# Side-chain replacements in a minibinder against a Micrococcales phosphatase domain protein

Our target was the phosphotyrosine protein phosphatase I domain-containing protein from Micrococcales.

Target sequence: MSRRSRRSVPPVAVLTVCTGNICRSPLAEQMLRMRLRDDPRFEIGSAGLHAVVGAPMDPDAATQLRAHGGDPAGLIGEQLADEHADAADLILTMTRGQRDEVVRRHPRAARRTFTLAEFAALAGSGDIDRAADPRAVIDQAGRSRSTVRLTEDQDVPDPIDATAEVHAVVASQIVGLVDTIVRTLR

Starting minibinder sequence: MPEYIREVRELLAKIDSMSVAELREELRETKEAYDAIEDEDDEEAKYEKKVLKYLQKALRYEIEEKIRAQ

Predicted structure:
């Protein structure tokens, strides 16, 4: 008798989003992959609202990814499409404006779309039951959104026109937020 | 997709096979394209300027890598 198919739970799909998909969202994506590399419950991707499709990571951003132990090779810009938004269980934007744009284009994703800072704040506040079930954490974060008040200085700014020093600051900001999020999702 | 995006992707696909002289010529042309729209501030121009700045960074990086490898 063939072995009975086990009930499988699809991986939790996490999508990081910025504008170009060459600086911020690929960095966040790769940091999430690195922190969750031994956890088969997760699939991590990234996309851009106005992507430079097919373009490699920005060289300054790639330098920062390497400094944090990542590998930029093979990362290419991808345009955010309905398929990405529909498939994602969690959408993490870099800014509130990007969050609002994603929600405007994909209103059914509103409860599962957060800025990186917003989700990190909800995840770290103690208002979220840190159960082992990541989908339950995401659902609770969506229901608890009004308990957290964000300010504009919590957005992750676009470093593309900036100095290498600013790229380093932005990268450290993203890494810190990802670390908070991973502690909650694990 | 704007036509300049296709041109940028084609350039990026061959950048590692280009000589330093060819890369310098592309960098000069990319700077000229940026300068031609520098004062435009509509959303398409803002996006195009970001793409052209990215391309300048990629070309300069490749030039430095090739000089270093020689």
């Amino acid at each position: 008798m063939s072995r009975r198919s086990r009930r499988s739970v699809p991986p939790v799909a996490v999508l990081t989003v910025c504008t170009g998909n060459i600086c911020r969202s690929p960095l966040a994506e790769q940091m999430l992959r690195m922190r969750l590399r031994d956890d088969p419950r997760f699939e991590i991707g990234s996309a851009g609202l106005h992507a430079v499709v097919g373009a490699p990571m920005d060289p300054d951003a790639a330098t920062q990814l390497r400094a944090h132990g990542g590998d930029p090779a093979g990362l290419i810009g991808e345009q955010l499409a309905d398929e990405h938004a529909d498939a994602a269980d969690l959408i993490l934007t870099m800014t509130r404006g990007q969050r609002d744009e994603v929600v405007r284009r994909h209103p059914r994703a509103a409860r599962r779309t957060f800025t990186l800072a917003e989700f990190a704040a909800l995840a770290g506040s103690g208002d979220i039951d840190r159960a082992a079930d990541p989908r339950a954490v995401i659902d609770q974060a969506g229901r608890s959104r009004s308990t957290v008040r964000l300010t504009e200085d919590q957005d992750v700014p676009d470093p593309i026109d900036a100095t290498a020093e600013v790229h380093a600051v932005v990268a450290s900001q993203i890494v810190g937020l990802v670390d908070t999020i991973v502690r909650t999702l694990r | 997709m704007p036509e300049y995006i296709r041109e940028v992707r084609e350039l990026l696909a061959k950048i590692d096979s280009m000589s330093v002289a060819e890369l310098r010529e592309e960098l000069r042309e990319t700077k000229e394209a940026y300068d031609a729209i520098e004062d435009e501030d509509d959303e398409e121009a803002k996006y195009e300027k970001k793409v052209l700045k990215y391309l300048q960074k990629a070309l300069r990086y490749e030039i430095e890598e090739k000089i270093r490898a020689q």

Every structure and every effect on binding here came from computation, not from experiment.

## L12D and Y54L

For the variant carrying L12D and Y54L, the predicted strength of binding shrank. In the starting design, L12 on the binder's first helix rested against target A55 and P56. Y54, on its third helix, lay against target I22, A55, P56 and D58 and hydrogen-bonded to the P56 backbone.

The variant could not be placed confidently on the target. Aspartate plausibly suited that nonpolar patch poorly, and leucine had no hydroxyl for the hydrogen bond, but we could not divide the blame. The start remained our working design.

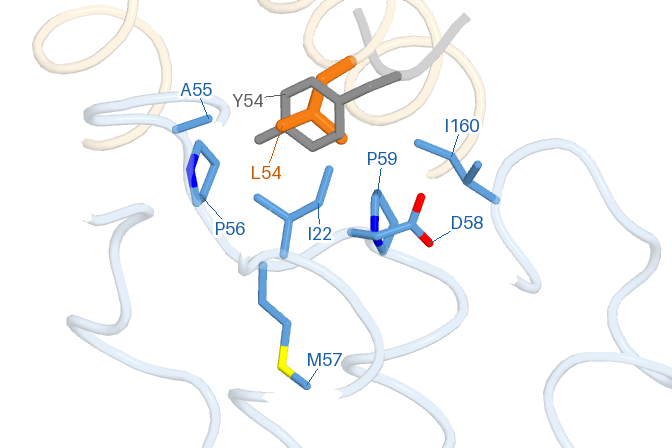
Y54L, with the old side chain in gray, the new one in orange and target residues, including I22, A55, P56 and D58, in blue. Dashes in these pictures mark polar contacts in a single prediction; the text goes by what most predictions agree on, which may be fewer bonds.

## K57L

In silico, K57L lowered affinity for the target sharply. Consider what this third-helix lysine had been doing: it formed salt bridges with target D58 and D60, leaned on P59 and D60, and hydrogen-bonded to the backbone of I160. Leucine offered neither a charge nor a side-chain donor, a likely reason that no reliable pose emerged. We kept the lysine.

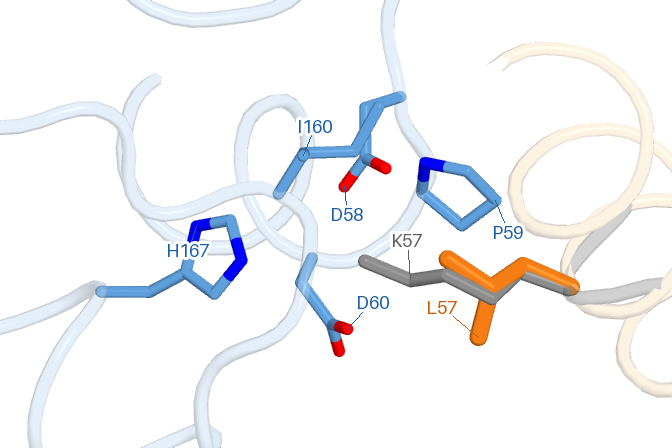
K57L, laid onto the earlier design's pose, beside target D58, P59, D60 and I160.

## L12E and K57R

Incorporating L12E and K57R was predicted to reduce affinity greatly, and the bound arrangement became uncertain. Glutamate put a charge where leucine had met target A55 and P56. Arginine kept the positive charge that had paired with target D58 and D60, but carried it on a longer, broader side chain. Either replacement could have done the damage, and neither was carried forward.

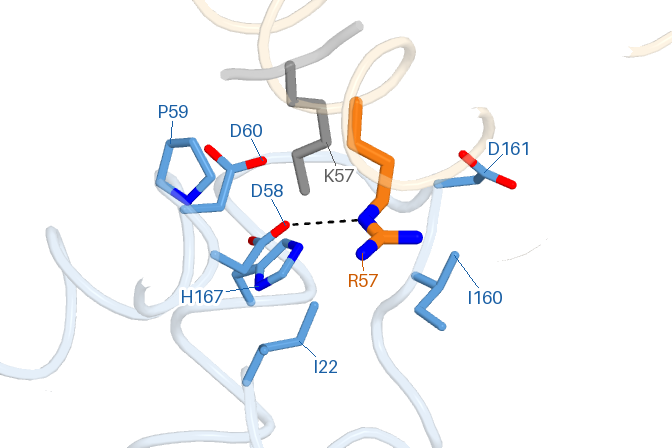
K57R among target residues including D58, D60, I160 and D161.

## V8A and Y47W

Modelled binding after V8A and Y47W was stronger. On the binder's third helix, Y47 had rested on target H50 and hydrogen-bonded to the backbones of H50 and A51. Tryptophan gave up the A51 bond, kept both interactions with H50 and spread onto target T19, G20 and I160. Binder Y54 also picked up I160.

On the first helix, V8 had made no consistent contact, whereas alanine grazed target V52. The broad indole ring offered a tempting explanation, although neither replacement was tested alone. Both entered the working design.

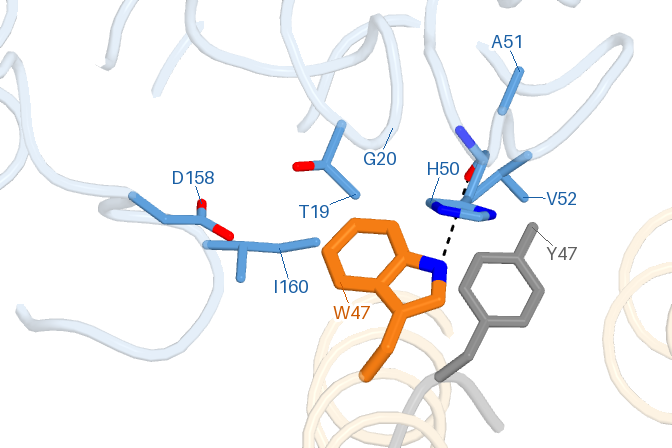
Y47W with target T19, G20, H50, A51 and I160 around it.

## K57F

Predicted affinity after K57F stood far below that of the working design. Phenylalanine brought plenty of surface for packing, but it could not reproduce the lysine's salt bridges to target D58 and D60 or its hydrogen bond to I160. With no trustworthy pose to inspect, that explanation remained an inference. The replacement was dropped.

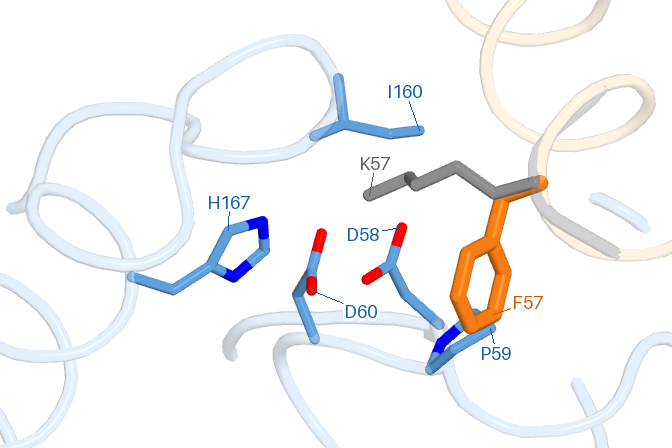
K57F, superimposed on the earlier design's pose, near target D58, D60, I160 and H167.

## Y54T

Evaluating Y54T computationally suggested much poorer binding to the target. The binder's tyrosine had spanned target I22, A55, D58 and I160 while hydrogen-bonding to the P56 backbone. Threonine also had a hydroxyl, so why was that not enough? Probably it was too short to reach the same partner or to fill the space left by the ring. The variant had no dependable pose, and Y54 stayed.

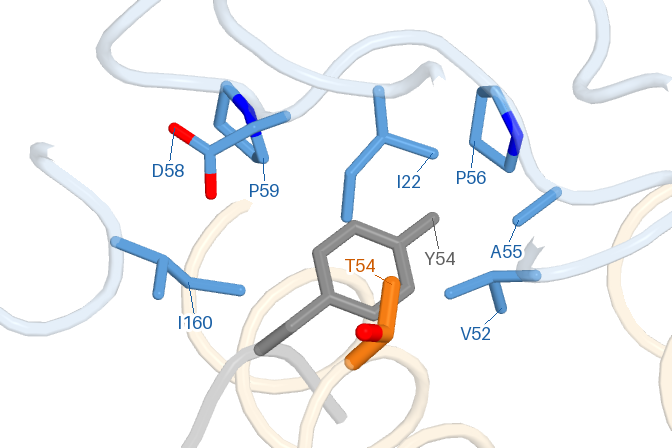
Y54T facing target I22, A55, P56, D58 and I160.

## K57M

For the K57M variant, the computed strength of binding fell steeply, and its placement on the target was unresolved. Methionine made a useful comparison, being flexible and unbranched like lysine, yet uncharged. The result suggested that target D58, D60 and the I160 backbone needed the ammonium group at the tip of binder K57. The working design was unchanged.

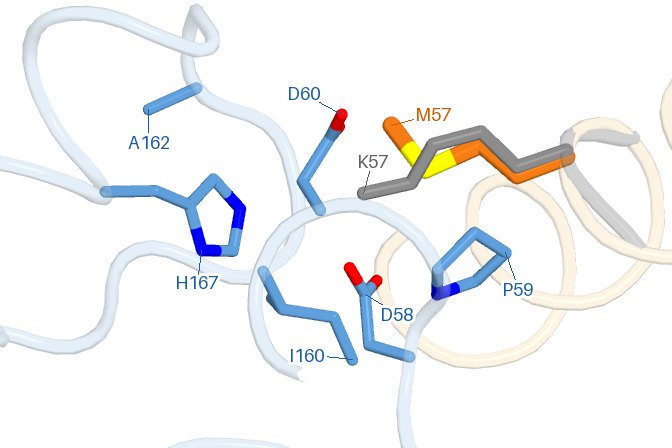
K57M, overlaid on the earlier design's pose, with target D58, P59, D60 and I160.

## A8S

In silico, A8S lowered affinity for the target. Alanine at this first-helix position had only brushed target V52, and serine held no consistent contact at all. A hydroxyl may have been unwelcome beside a valine, or serine may have supported the helix less well. We stayed with alanine.

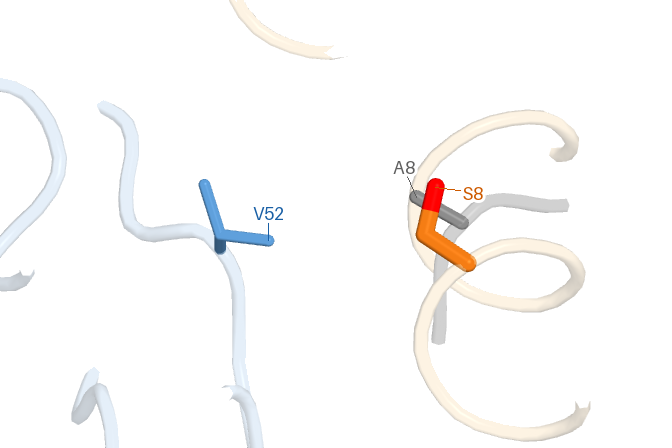
A8S beside target V52.

## K57R

Incorporating K57R on its own was predicted to reduce affinity severely. This time there was no replacement at binder position 12 to share the blame, and again no convincing pose appeared. Positive charge alone was evidently insufficient. Perhaps the flat guanidinium group could not meet target D58, D60 and the I160 backbone together as lysine's compact tip had. Lysine kept its place.

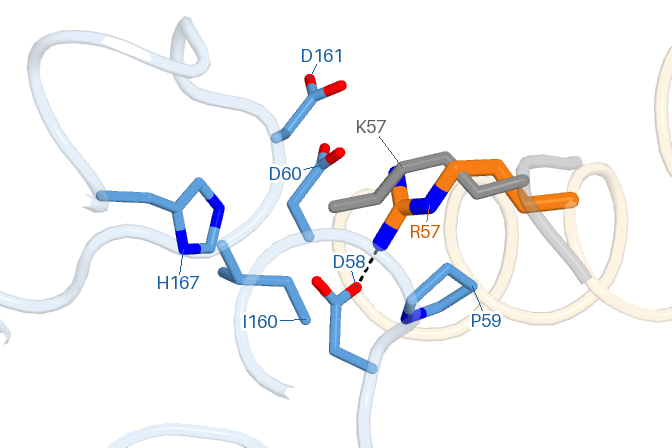
K57R shown with target D58, P59, D60, I160 and D161.

## R9E

Binding after R9E was stronger in the prediction. Arginine, on the binder's first helix, had simply lain against target V53. Glutamate touched both V52 and V53 and hydrogen-bonded to the V53 backbone, while binder A8 settled more firmly onto V52.

Notice that this charge reversal produced no salt bridge. The likelier benefit was that a carboxylate could accept a hydrogen bond from a backbone NH, which arginine's side chain could not. R9E joined the working design.

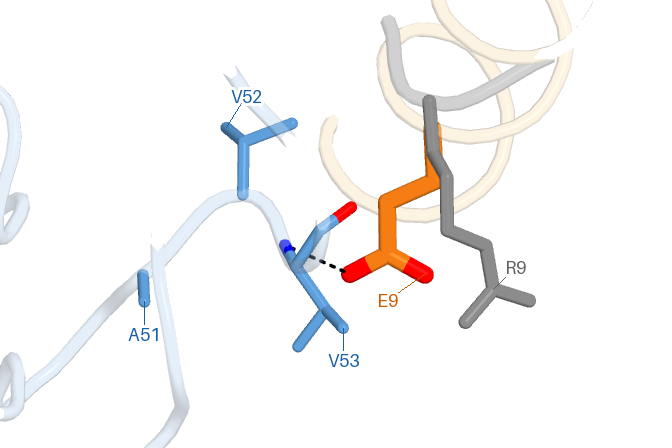
R9E alongside target A51, V52 and V53.

## K50R and Y54S

Computed affinity after K50R and Y54S stood far below that of the working design. On the third helix, K50 had formed a salt bridge with target D158 and rested against I160 and D161. Arginine kept D158 and I160 and reached T19, but it came close to the like charge of target R24. Serine at binder position 54 merely skimmed I22 and I160, without the hydrogen bond to P56.

The effects spread. Binder W47 lost target G20 and its hydrogen bond to H50, and binder K57 lost P59. A new contact from binder L12 to P56 and a salt bridge from binder K53 to D161 did not compensate, so both replacements were left behind.

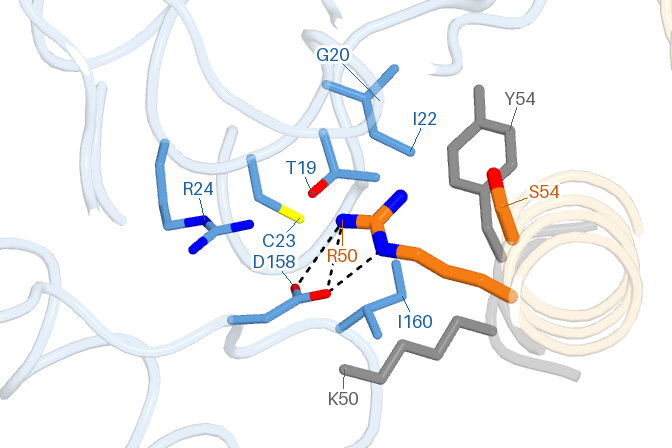
K50R and Y54S with target residues including T19, I22, R24, D158 and I160.

## E9K and V51I

The calculation for E9K with V51I suggested poorer binding to the target. Lysine at binder position 9 only grazed target V52 and V53, and the backbone hydrogen bond disappeared. At binder position 51, on the third helix, isoleucine met V52 as valine had. Losing the acceptor fitted what we saw with R9E, though the bulkier isoleucine might also have cost something. Neither was retained.

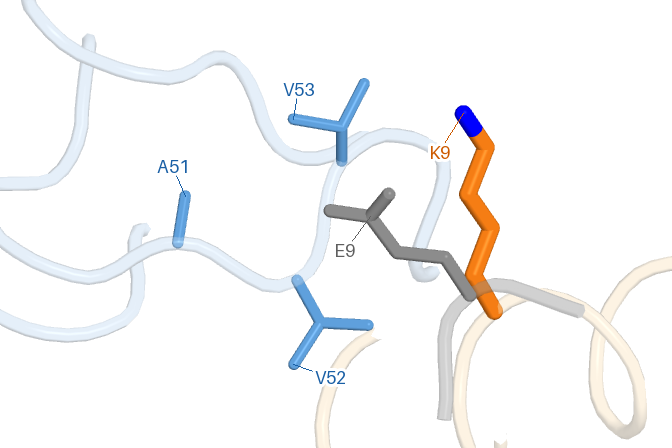
E9K next to target A51, V52 and V53.

## Y54R

For the Y54R variant, the expected strength of binding dropped a long way, and no pose could be assigned with confidence. Arginine had ample length, but it brought a charge to a position where the aromatic ring had lain against target I22, A55 and I160. That largely nonpolar setting probably suited it badly. The working design kept its tyrosine.

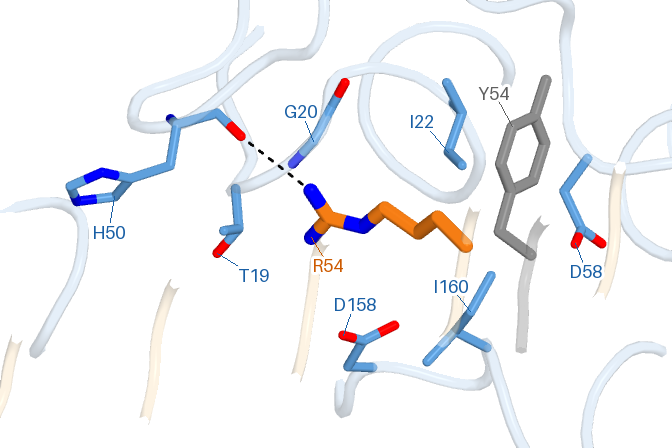
Y54R amid target residues including I22, H50, D58, D158 and I160.

## Y61Q

In silico, Y61Q raised affinity for the target. Tyrosine at this position, farther along the binder's third helix, had rested on target P59, and glutamine did the same. The contacts therefore did not explain the gain, although they showed that touching P59 required no aromatic ring. Y61Q was carried forward.

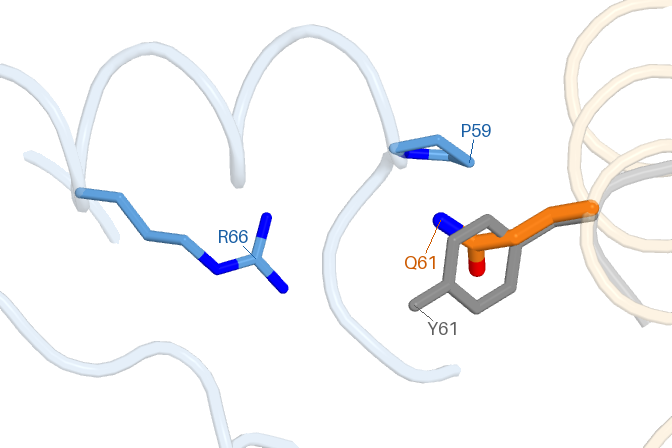
Y61Q with target P59 and R66.

## L12P and K53V

Incorporating L12P and K53V reduced the modelled affinity. At binder position 12, leucine's contact with target A55 gave way to a proline contact with P56. At binder position 53, on the third helix, valine touched target D161 as lysine had.

Elsewhere on the first helix, I5 and E9 both lost target V52, and E9 lost its hydrogen bond to target V53. Proline, lacking a backbone NH, may have distorted that helix, but its effect was not isolated. The pair was set aside.

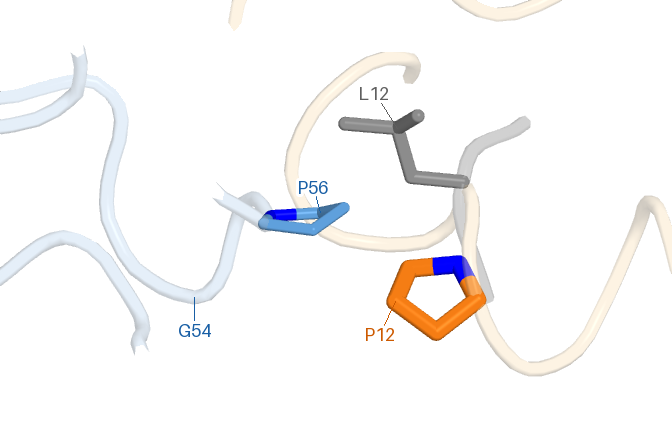
L12P, with the old binder laid onto the new pose, near target G54 and P56.

## A58V

Predicted binding after A58V was stronger. Alanine on the binder's third helix had scarcely reached target P59, whereas valine sat against it, and binder L12 regained its contact with target P56. The extra nonpolar bulk plausibly filled a small gap beside the P59 ring. A58V became part of the working design.

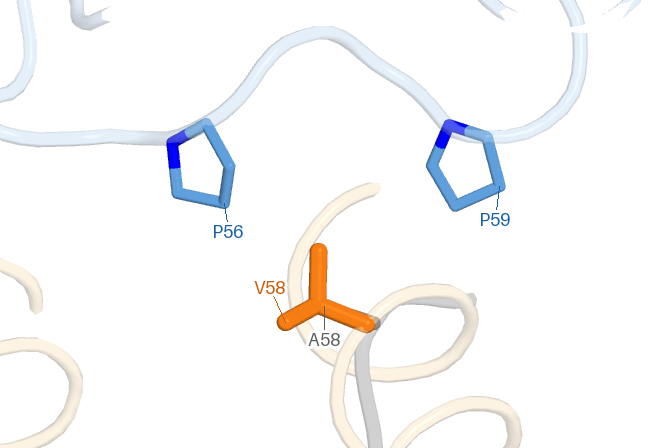
A58V opposite target P56 and P59.

## A8L

Modelled affinity after A8L stood below that of the working design. Both alanine and leucine lay against target V52, so the contacts gave no clear reason. Leucine gained no new partner for its added size, and space beside the binder's first helix may have been limited. Alanine remained.

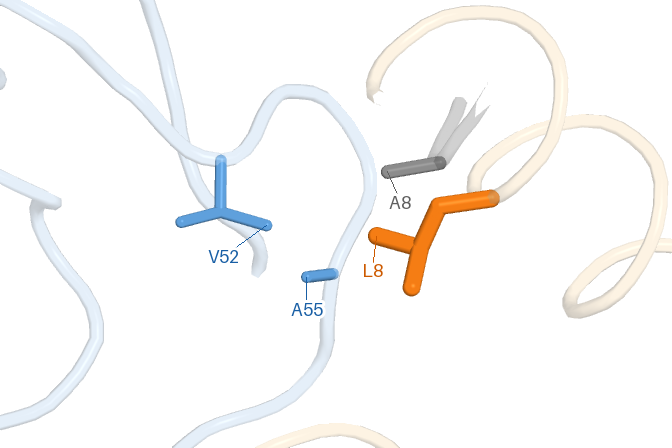
A8L near target V52 and A55.

## E9T and K50R

Assessing E9T with K50R by computation suggested poorer binding to the target. The shorter threonine made only glancing contact with target V52 and V53 and lacked glutamate's backbone hydrogen bond. Arginine again kept the salt bridge to target D158 while approaching R24.

As in the earlier K50R variant, binder W47 lost target G20 and its hydrogen bond to H50, hinting that arginine disturbed its neighbour. Binder Y54 also lost I160, although K57 added packing against target D58 and D60. Either replacement could have been responsible, and we kept neither.

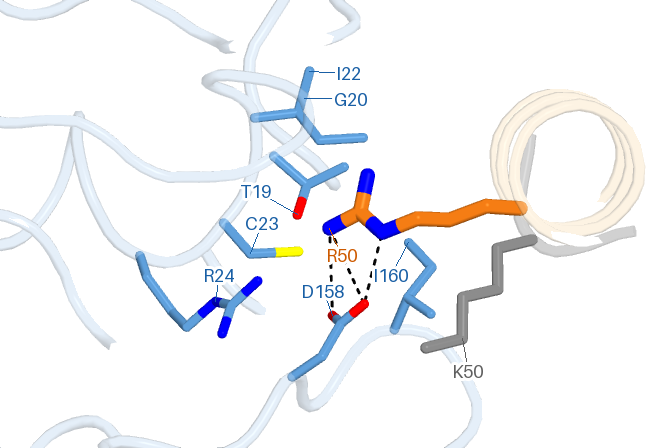
K50R surrounded by target residues including T19, G20, R24, D158 and I160.

## The design with V8A, R9E, Y47W, A58V and Y61Q

The best design of the series carried these five replacements. Its predicted binding was far better than that of the start, and its interface was modelled with confidence.

Final sequence: MPEYIREAEELLAKIDSMSVAELREELRETKEAYDAIEDEDDEEAKWEKKVLKYLQKVLRQEIEEKIRAQ

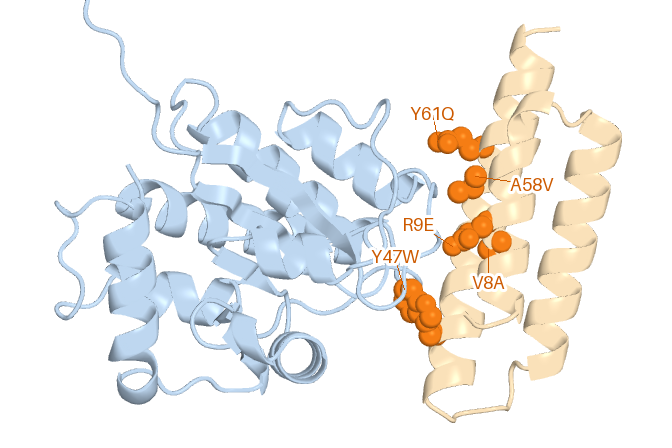
The whole final complex, with the target in pale blue, the binder in pale orange and the side chains that differ from the start as orange spheres.

So what did this target want from a binder? The site consisted mostly of loops, and the predictions favored side chains that combined packing with hydrogen bonds to the target's backbone. Two positions on the binder's third helix stood out. Position 57 needed lysine, to pair with target D58 and D60 and donate to the I160 backbone. Leucine, phenylalanine, methionine and even arginine were all predicted to bind far more weakly. Position 54 called for tyrosine, lying against target I22, A55, D58 and I160 and bonding to P56. Threonine and arginine each fared far worse there, and leucine and serine appeared only in losing pairs.

Along the rest of that helix, the predictions favored valine at 58 and glutamine at 61, both against target P59. They also favored tryptophan at 47, across target T19, G20 and H50, though it was introduced only together with alanine at 8. The best design retained K50 for target D158 and V51 for target V52.

On the first helix, the preferred arrangement was I5 and a small alanine at 8 against target V52, glutamate at 9 to accept a hydrogen bond from the target's V53 backbone, and leucine at 12 over target A55 and P56. The predictions argued against serine or leucine at binder position 8. With less certainty, because these came in pairs, they also argued against an acid or proline at 12, lysine or threonine at 9, and arginine at 50, where it approached the positive charge of target R24.